# Mutating a nanobody against a bacterial YbjN domain-containing protein

The target, a bacterial YbjN domain-containing protein: MTISAKAFCLLAGLLFGLPAQAWEIGEFRNGMSRSEVQQALKTWNFDQTMPVGNDGLFAYDLPGNPTGRRFLFTFCNDKLVAFDQEIEPDFRHFVTIASNYSNLYGNPLKVIPYTSVVASGEKNLLAMFWRKGSDYLGLKYVLYANSEQLSMTVQVGNNCWQAPR

The starting nanobody, numbered sequentially along its chain: QVQLVESGGGLVQAGDSLRLSCAASGRDFYLDDMGWFRQAPGKERERVASINWRNGKTDYADSVKGRFTISRDNAKRTLYLQMNTLKPEDTAVYYCAADQYGKGLYWGQGTQVTVSS

Predicted structure:
């Protein structure tokens, strides 16, 4: 069966014209520039925003703000490639999210149990990662001597660092 | 990989102040915790001060509370230790350390602080 020249061009255009599916959370999406992220952040009314090196932007609410948001945006060559958020540290939340991700996306690609002693004392961590299309989803629970953190990440492969696989 | 370079050490007299710097460079952006450790000759390396990268929460060893202040400049990826009211027992090599996301602690080469009485 011979494909016509017009059908071949349309098929080739379809293959080249469609972007790969990548992560989006609210109005933040893979590929945004730093300035686009900063503009989008204006409508969120975070208590503070601050740069983190040349490659990151941290937006957060201070203690006492009931929304309690803590967002980290990470860029590779001025393109947003990763988003990280803290959520309420609770073991039930951790298990529930991990179970939901496993049901939706299959077994985790990688599980990282980790212990160390940092300046604040003992640190114990469990991180889990899944693949969703072109995206890598991460879930990380950290137990410090006197506190705990739970965070969720989404990222795409990029030329600045190796995504967890 | 993150590289850590300390500077600002030296020989000072008791009661003096010093400010140490630790410049972080490299591709890995996800630093969980950074901090300062020190090691005096013949002693174990001990914790001095830490800062959580995400929320900026600080913690200090009891021996330095009220005299030392850890801070950072996020734009420059630089960690600081302001050491006030220095004592001879603060004499040590001071190390910057970073705990990278399950990869273990990464250490700088250290900077000597010597406090004479």
């Amino acid at each position: 069966m011979t494909i016509s020249a017009k059908a071949f061009c349309l098929l080739a255009g379809l293959l080249f014209g469609l972007p790969a599916q990548a992560w989006e959370i609210g109005e933040f999406r893979n590929g945004m520039s730093r300035s686009e992220v900063q503009q989008a952040l204006k409508t969120w009314n975070f208590d503070q925003t601050m740069p983190v090196g040349n490659d990151g932007l941290f937006a957060y609410d201070l203690p006492g703000n009931p929304t309690g948001r803590r967002f980290l945006f990470t860029f590779c060559n001025d393109k947003l490639v990763a988003f990280d958020q803290e959520i309420e540290p609770d073991f039930r939340h951790f298990v529930t999210i991990a179970s939901n991700y496993s049901n939706l996306y299959g077994n985790p690609l990688k599980v990282i149990p980790y212990t160390s002693v940092v300046a604040s004392g003992e640190k114990n961590l469990l991180a889990m990662f899944w693949r969703k299309g072109s995206d890598y989803l991460g879930l990380k629970y950290v137990l410090y001597a006197n506190s705990e953190q739970l965070s969720m990440t989404v990222q795409v492969g990029n030329n600045c660092w190796q995504a967890p696989r | 990989q993150v590289q850590l370079v300390e500077s600002g050490g030296g020989l000072v007299q008791a009661g003096d102040s010093l400010r140490l710097s630790c410049a972080a460079s490299g591709r890995d952006f996800y630093l969980d915790d950074m901090g300062w450790f020190r090691q005096a000759p013949g002693k174990e390396r001990e914790r001095v001060a830490s800062i959580n990268w995400r929320n900026g929460k600080t913690d200090y060893a009891d021996s330095v509370k009220g005299r030392f202040t850890i801070s950072r400049d996020n734009a420059k990826r630089t960690l600081y230790l302001q050491m006030n009211t220095l004592k001879p027992e603060d004499t040590a090599v001071y190390y910057c350390a970073a705990d990278q996301y399950g990869k273990g602690l990464y250490w700088g080469q250290g900077t000597q602080v010597t406090v004479s009485s």

All structures and binding effects described here are computed predictions, and none has been measured.

## Design 1: D33N/D99E/G102E

Problem. In the nanobody, Asp33 (CDR1) and Asp99 (CDR3) both form salt bridges with target Lys123. Asp33 also hydrogen-bonds to target Tyr144, and Asp99 to target Tyr114 and Ser116, while Gly102 (CDR3) grazes target Ile112 and Tyr114. What happens when these positions change together?

Solution. The design comes out far behind in the prediction, with no reliable binding pose. Neutralizing one aspartate and lengthening the other may disrupt the network around Lys123, although the glycine replacement could also contribute.

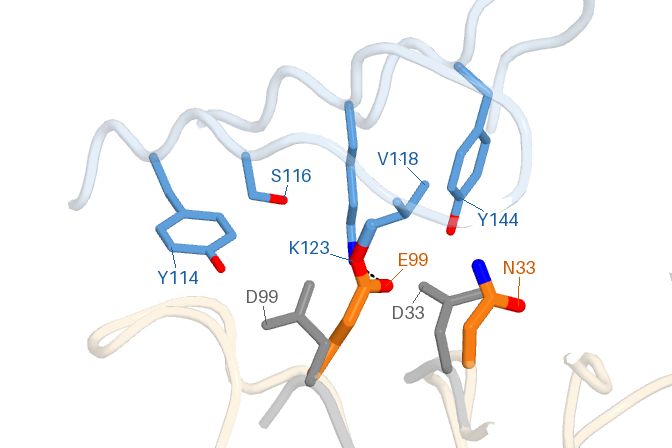
D99E and D33N near target Tyr114, Lys123 and Tyr144, with old side chains gray, new ones orange and target residues blue. In every panel, a dashed line is a polar contact in that particular model; a bond that most other predictions lack is treated as absent in the text.

## Design 2: S50T/R54I/D59G

Problem. In CDR2, Ser50 rests against target Ala119, Arg54 pairs with target Asp84, and Asp59 touches target Ser120. How does a less polar loop fare?

Solution. It is predicted to bind much more weakly, and no dependable complex emerges. Losing the salt bridge is one plausible cause among several.

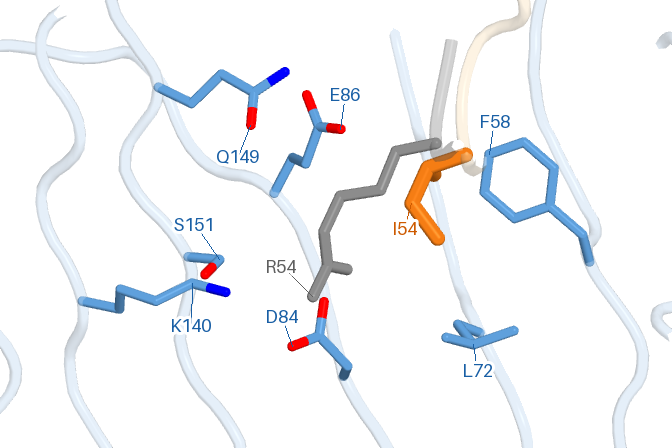
R54I overlaid on the parent pose, near target Phe58, Leu72 and Asp84.

## Design 3: R54N

Problem. What if only nanobody Arg54, the partner of target Asp84, changes, becoming a shorter, neutral asparagine?

Solution. This mutation alone is predicted to be strongly deleterious, leaving the nanobody's placement uncertain. The starting interface appears to depend on that charge pair.

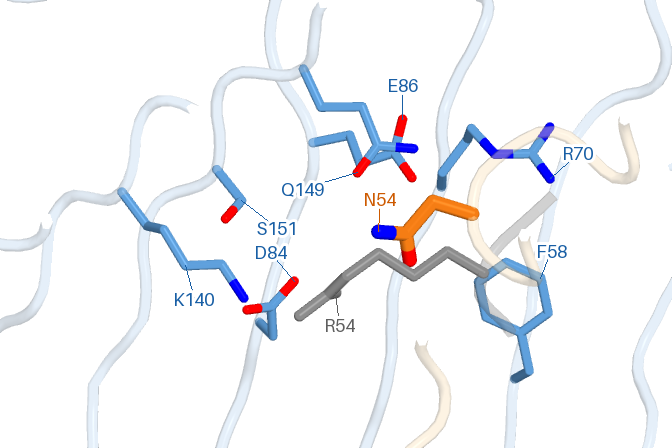
R54N overlaid on the parent pose, near target Asp84 and Glu86.

## Design 4: R27F/G104A

Problem. Arg27 (CDR1) lies against target Cys160, and the backbone of Gly104 (CDR3) hydrogen-bonds to target Tyr114. What do an aromatic ring and an added methyl group do here?

Solution. The modelled interface deteriorates sharply, with no convincing pose. Alanine may disturb a backbone shape that glycine allows, but its effect cannot be separated from that of R27F.

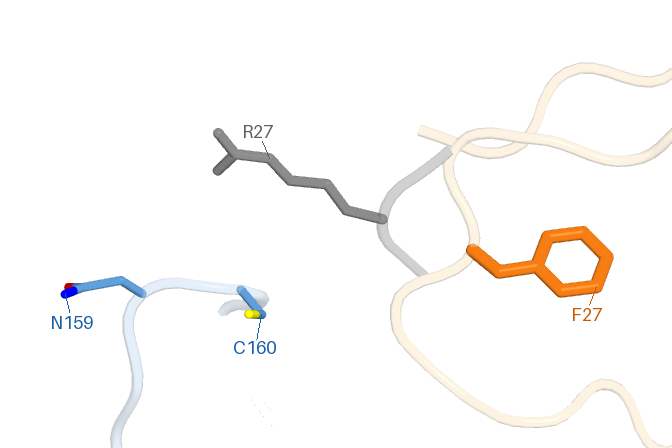
R27F overlaid on the parent pose, beside target Asn159 and Cys160.

## Design 5: D32Y/N52Y/R54S

Problem. Asp32 (CDR1) forms salt bridges with target Lys123 and Lys140. In CDR2, Asn52 brushes target Tyr144 and Gln149, and Arg54 pairs with target Asp84. How do two tyrosines and a serine compare?

Solution. They fall far behind in the prediction, which yields no trustworthy arrangement. Removing Arg54 may be explanation enough, so we learn little about the tyrosines.

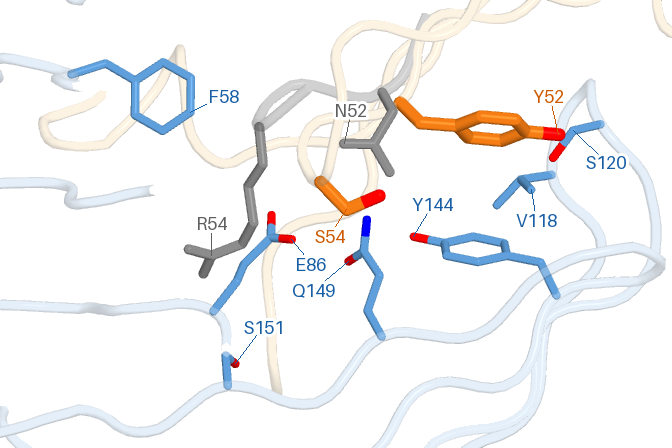
R54S and N52Y overlaid on the parent pose, near target Phe58, Tyr144 and Gln149.

## Design 6: F29K/S50G/R54N

Problem. The parent sequence is still the starting nanobody. Its Phe29 (CDR1) has no stable target contact, its Ser50 touches target Ala119, and its Arg54 pairs with target Asp84. What does this combination do?

Solution. It is predicted to bind more tightly and becomes the parent sequence. Nanobody Lys29 now pairs with Asp84 and lies against target Thr74, Ala82 and Trp161. In CDR2, Asn54 touches target Leu72, Gly50 skims target Ala119 and Ser120, and Asn52 gains a hydrogen bond to target Tyr144. Since R54N alone is deleterious in the model, its companions must compensate, most plausibly because lysine supplies the positive charge from another loop.

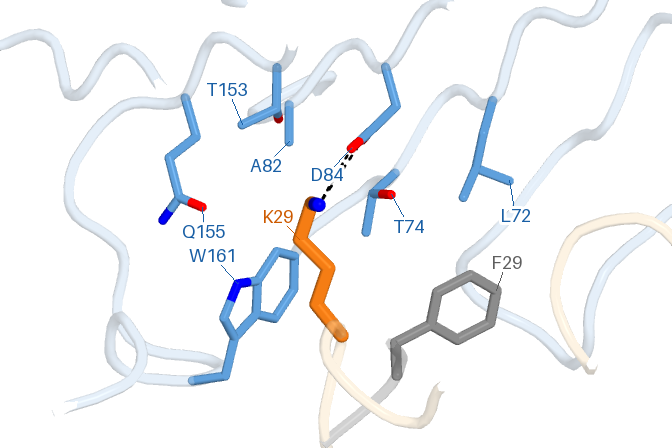
F29K among target Thr74, Ala82, Asp84 and Trp161.

## Design 7: D28N/W53F/Y101F

Problem. Asp28 (CDR1) has no lasting contact, Trp53 (CDR2) grazes target Val52, and Tyr101 (CDR3) sits against target Tyr114, Leu125 and Lys140. What follows from three conservative mutations?

Solution. Together they are predicted to be deleterious. Nanobody Phe101 shifts toward target Ile112, Ala127 and Phe129, while the other new residues make no steady contact. Nanobody Asp33 trades target Lys123 and Tyr144 for backbone hydrogen bonds to target Ala119 and Ser120, possibly a poor exchange.

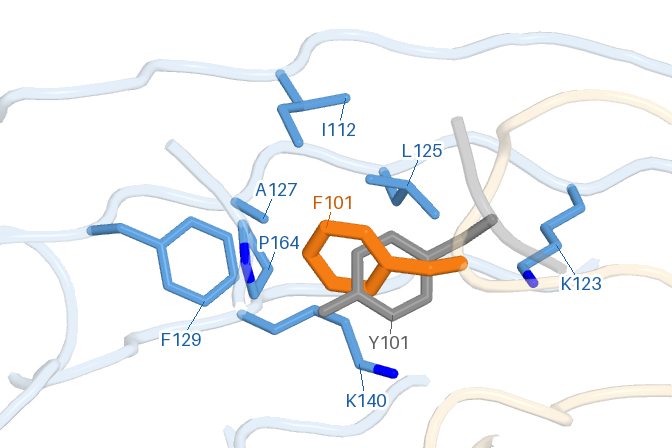
Y101F near target Ile112, Ala127, Phe129 and Lys140.

## Design 8: N55G/G102P

Problem. Asn55 (CDR2) touches target Phe58 and hydrogen-bonds through its backbone to target Arg70. Gly102 (CDR3) only skims target Ile112 and Tyr114. What comes of loosening one loop and stiffening the other?

Solution. The modelled interface improves, and both mutations join the parent sequence. Nanobody Pro102 meets target Arg165. In CDR2, Gly55 lets go and Trp53 settles against Phe58. Nanobody Leu31 gains target Val52, and nanobody Asp99 regains its bond to target Ser116, although the salt bridges of nanobody Asp32 disappear. Proline may hold CDR3 in a binding shape while glycine lets CDR2 adjust, but neither is tested alone.

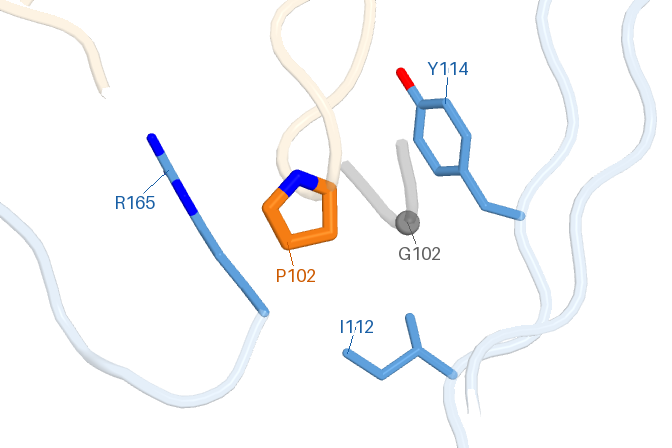
G102P beside target Ile112, Tyr114 and Arg165.

## Design 9: G35N/D99Y

Problem. Gly35 (CDR1) just reaches target Val118. Asp99 (CDR3) also touches it, while bonding to target Tyr114, Ser116 and Lys123. How does this region respond to larger side chains?

Solution. Binding is predicted to be far weaker, and the pose is unresolved. Both designs that replace Asp99 end this way, suggesting a need for a short carboxylate, though both carry other mutations.

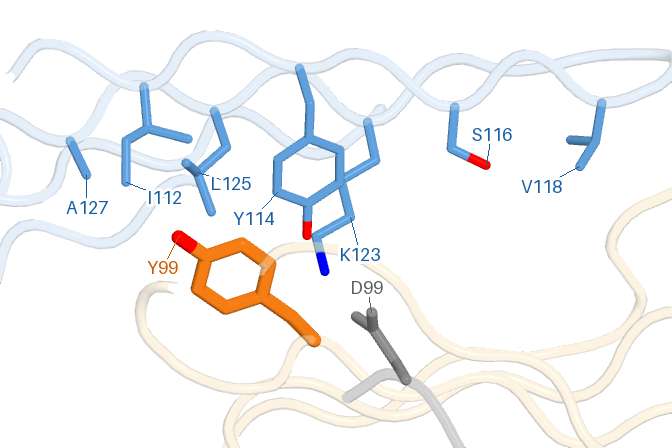
D99Y among target Tyr114, Ser116, Val118 and Lys123.

## Design 10: R27H/D33V

Problem. In CDR1, Arg27 now pairs with target Asp55 and touches target Cys160, while Asp33 engages target Ala119, Lys123 and Tyr144. What do histidine and valine change?

Solution. The design comes out behind in the prediction. Nanobody His27 and Val33 touch target Gly53 and Val118, respectively. Nanobody Asp32 takes over the bonds to Lys123 and Tyr144, which may soften the loss of two charged side chains, but nanobody Asp99 loses target Ser116.

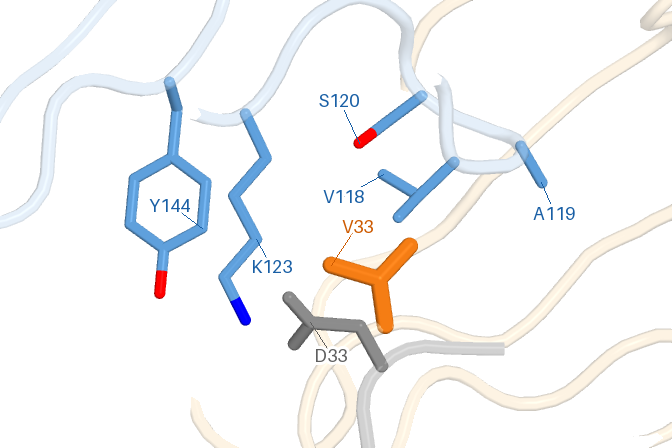
D33V near target Val118, Lys123 and Tyr144.

## Design 11: K29R/G35I

Problem. Nanobody Lys29, no longer paired with target Asp84, lies against target Thr74, Trp161 and Arg165, near the like charge of target Lys140. Nanobody Gly35 grazes target Val118. What does extra bulk do at both positions?

Solution. The modelled interface deteriorates. Arg29 keeps the threonine and tryptophan contacts but sits near the positive charge of Arg165. Ile35 reaches Val118 as nanobody Phe37 loses it, and nanobody Asp33 stops packing against target Tyr144. Crowding or repulsion could be responsible.

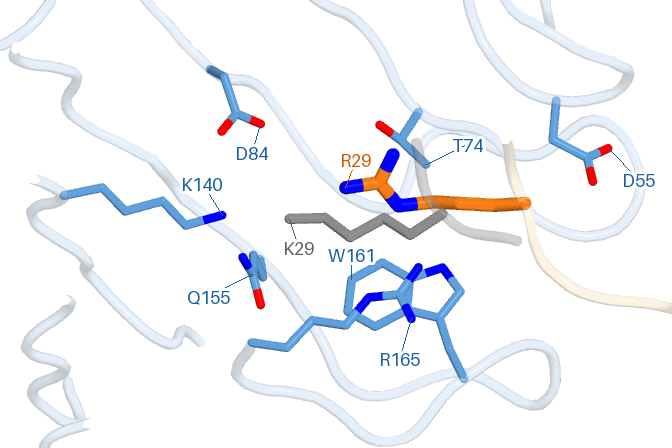
K29R near target Thr74, Lys140, Trp161 and Arg165.

## Design 12: G26P

Problem. Gly26 (CDR1) lightly touches target Asn54. What happens when proline constrains this backbone?

Solution. The nanobody is predicted to bind more weakly. Its Pro26 makes no stable contact, and its Lys29 and Leu31 lose target Trp161 and Val52, respectively, although other CDR1 residues gain contacts. The loop probably benefits from glycine's flexibility here.

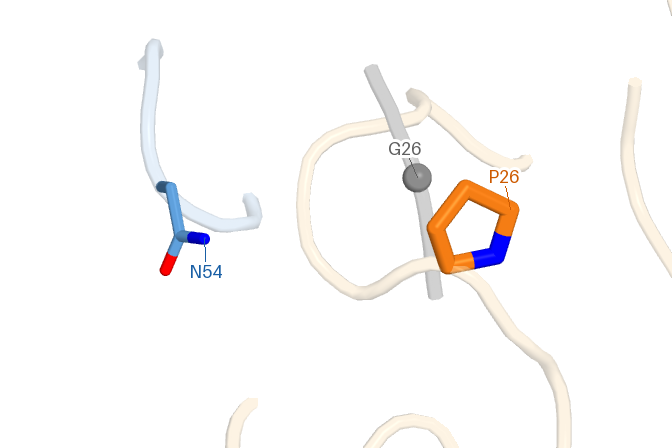
G26P beside target Asn54.

## Design 13: D28S/L31I/G50D

Problem. In CDR1, Asp28 brushes target Asp55 and Arg165, and Leu31 rests on target Val52 and Gly53. Gly50 (CDR2) skims target Val118 and Ala119. How does this trio of mutations fare?

Solution. It is predicted to be strongly deleterious, even though nanobody Asp50 packs against Val118 and Ala119 and hydrogen-bonds to the latter's backbone. Nanobody Ile31 disengages, and in CDR3, Asp99 loses Val118 while Tyr101 loses target Ile112 and Arg165. Those losses, perhaps with the cost of burying a charge against nonpolar residues, appear to outweigh the gains.

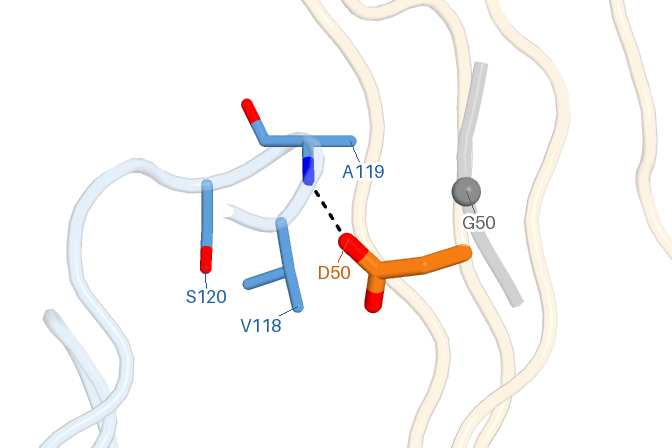
G50D beside target Val118, Ala119 and Ser120.

## Design 14: Y30E/D59E/G104L

Problem. Tyr30 (CDR1) touches target Leu72, Asp59 (CDR2) touches target Ser120, and Gly104 (CDR3) makes its backbone bond to target Tyr114. What do two glutamates and a leucine bring?

Solution. This design lands far behind in the prediction. Glu59 keeps its contact, but Glu30 only grazes the target and Leu104 loses the hydrogen bond. Lost aromatic packing and an altered CDR3 backbone are both plausible causes, the latter consistent with the design containing G104A.

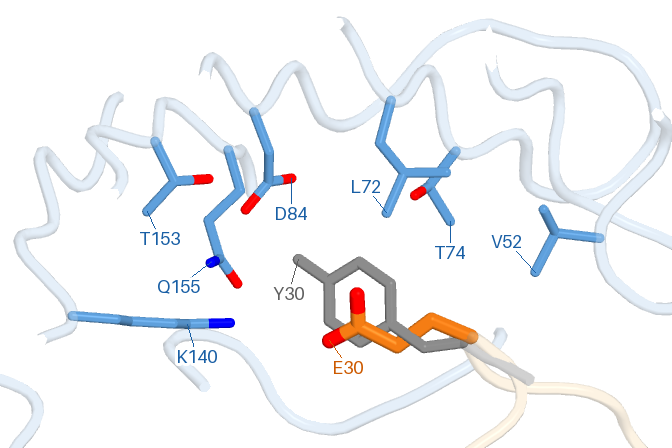
Y30E near target Val52, Leu72 and Lys140.

## Design 15: A97V

Problem. Ala97, at the base of CDR3, makes glancing contact with target Val118. What does a branched valine do?

Solution. The mutation is predicted to be beneficial and is kept. Val97 still only grazes Val118, so the contacts do not explain the gain.

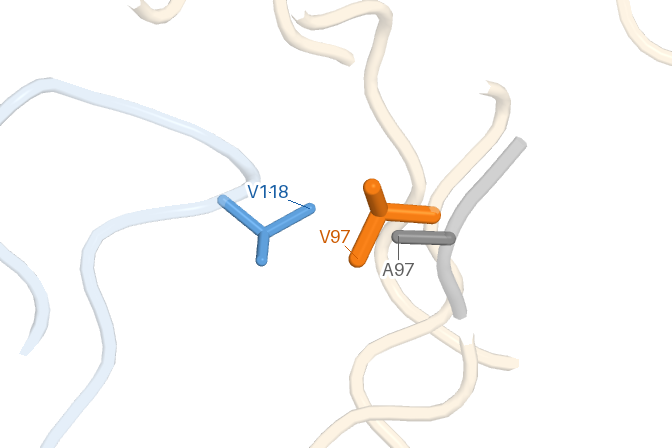
A97V beside target Val118.

## What this target wants from a binder

The best design carries F29K/S50G/R54N/N55G/A97V/G102P and is predicted to bind much more tightly than the starting nanobody, with a well-defined modelled interface.

Its sequence: QVQLVESGGGLVQAGDSLRLSCAASGRDKYLDDMGWFRQAPGKERERVAGINWNGGKTDYADSVKGRFTISRDNAKRTLYLQMNTLKPEDTAVYYCVADQYPKGLYWGQGTQVTVSS

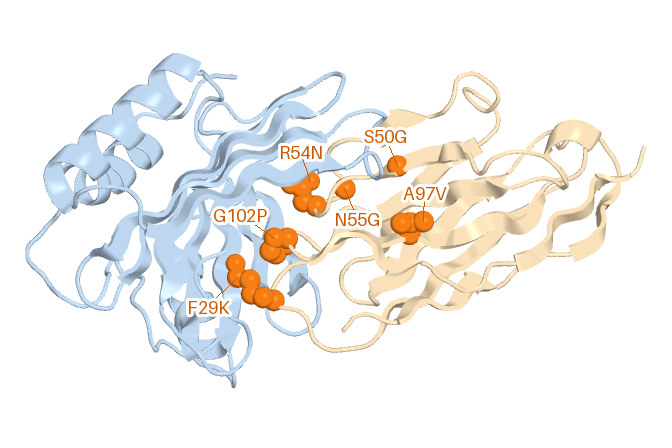
The final complex, with the target pale blue, the nanobody pale orange and side chains that differ from the start as orange spheres.

The predictions favor short acidic side chains at nanobody positions 33 and 99, which share target Lys123 and hydrogen-bond to target Tyr144, Tyr114 and Ser116. Nanobody aromatics surround this core: Tyr30 bonds to target Lys140 and Gln155, Phe37 covers target Val118, Trp53 meets target Val52, Phe58 and Leu72, and Tyr101 lies across target Ile112, Tyr114 and Leu125.

In the nanobody's loops, the predictions also favor Lys29, against target Thr74 and Trp161, along with Val97, Pro102 and glycines at 26, 50, 55 and 104. Of these, only Gly26 and Val97 are supported by single mutations.

The models argue against replacing either central aspartate, enlarging nanobody positions 35, 50 or 104, or removing nanobody Arg54 without a compensating change. A new local contact is not enough to improve predicted binding when others are lost in exchange.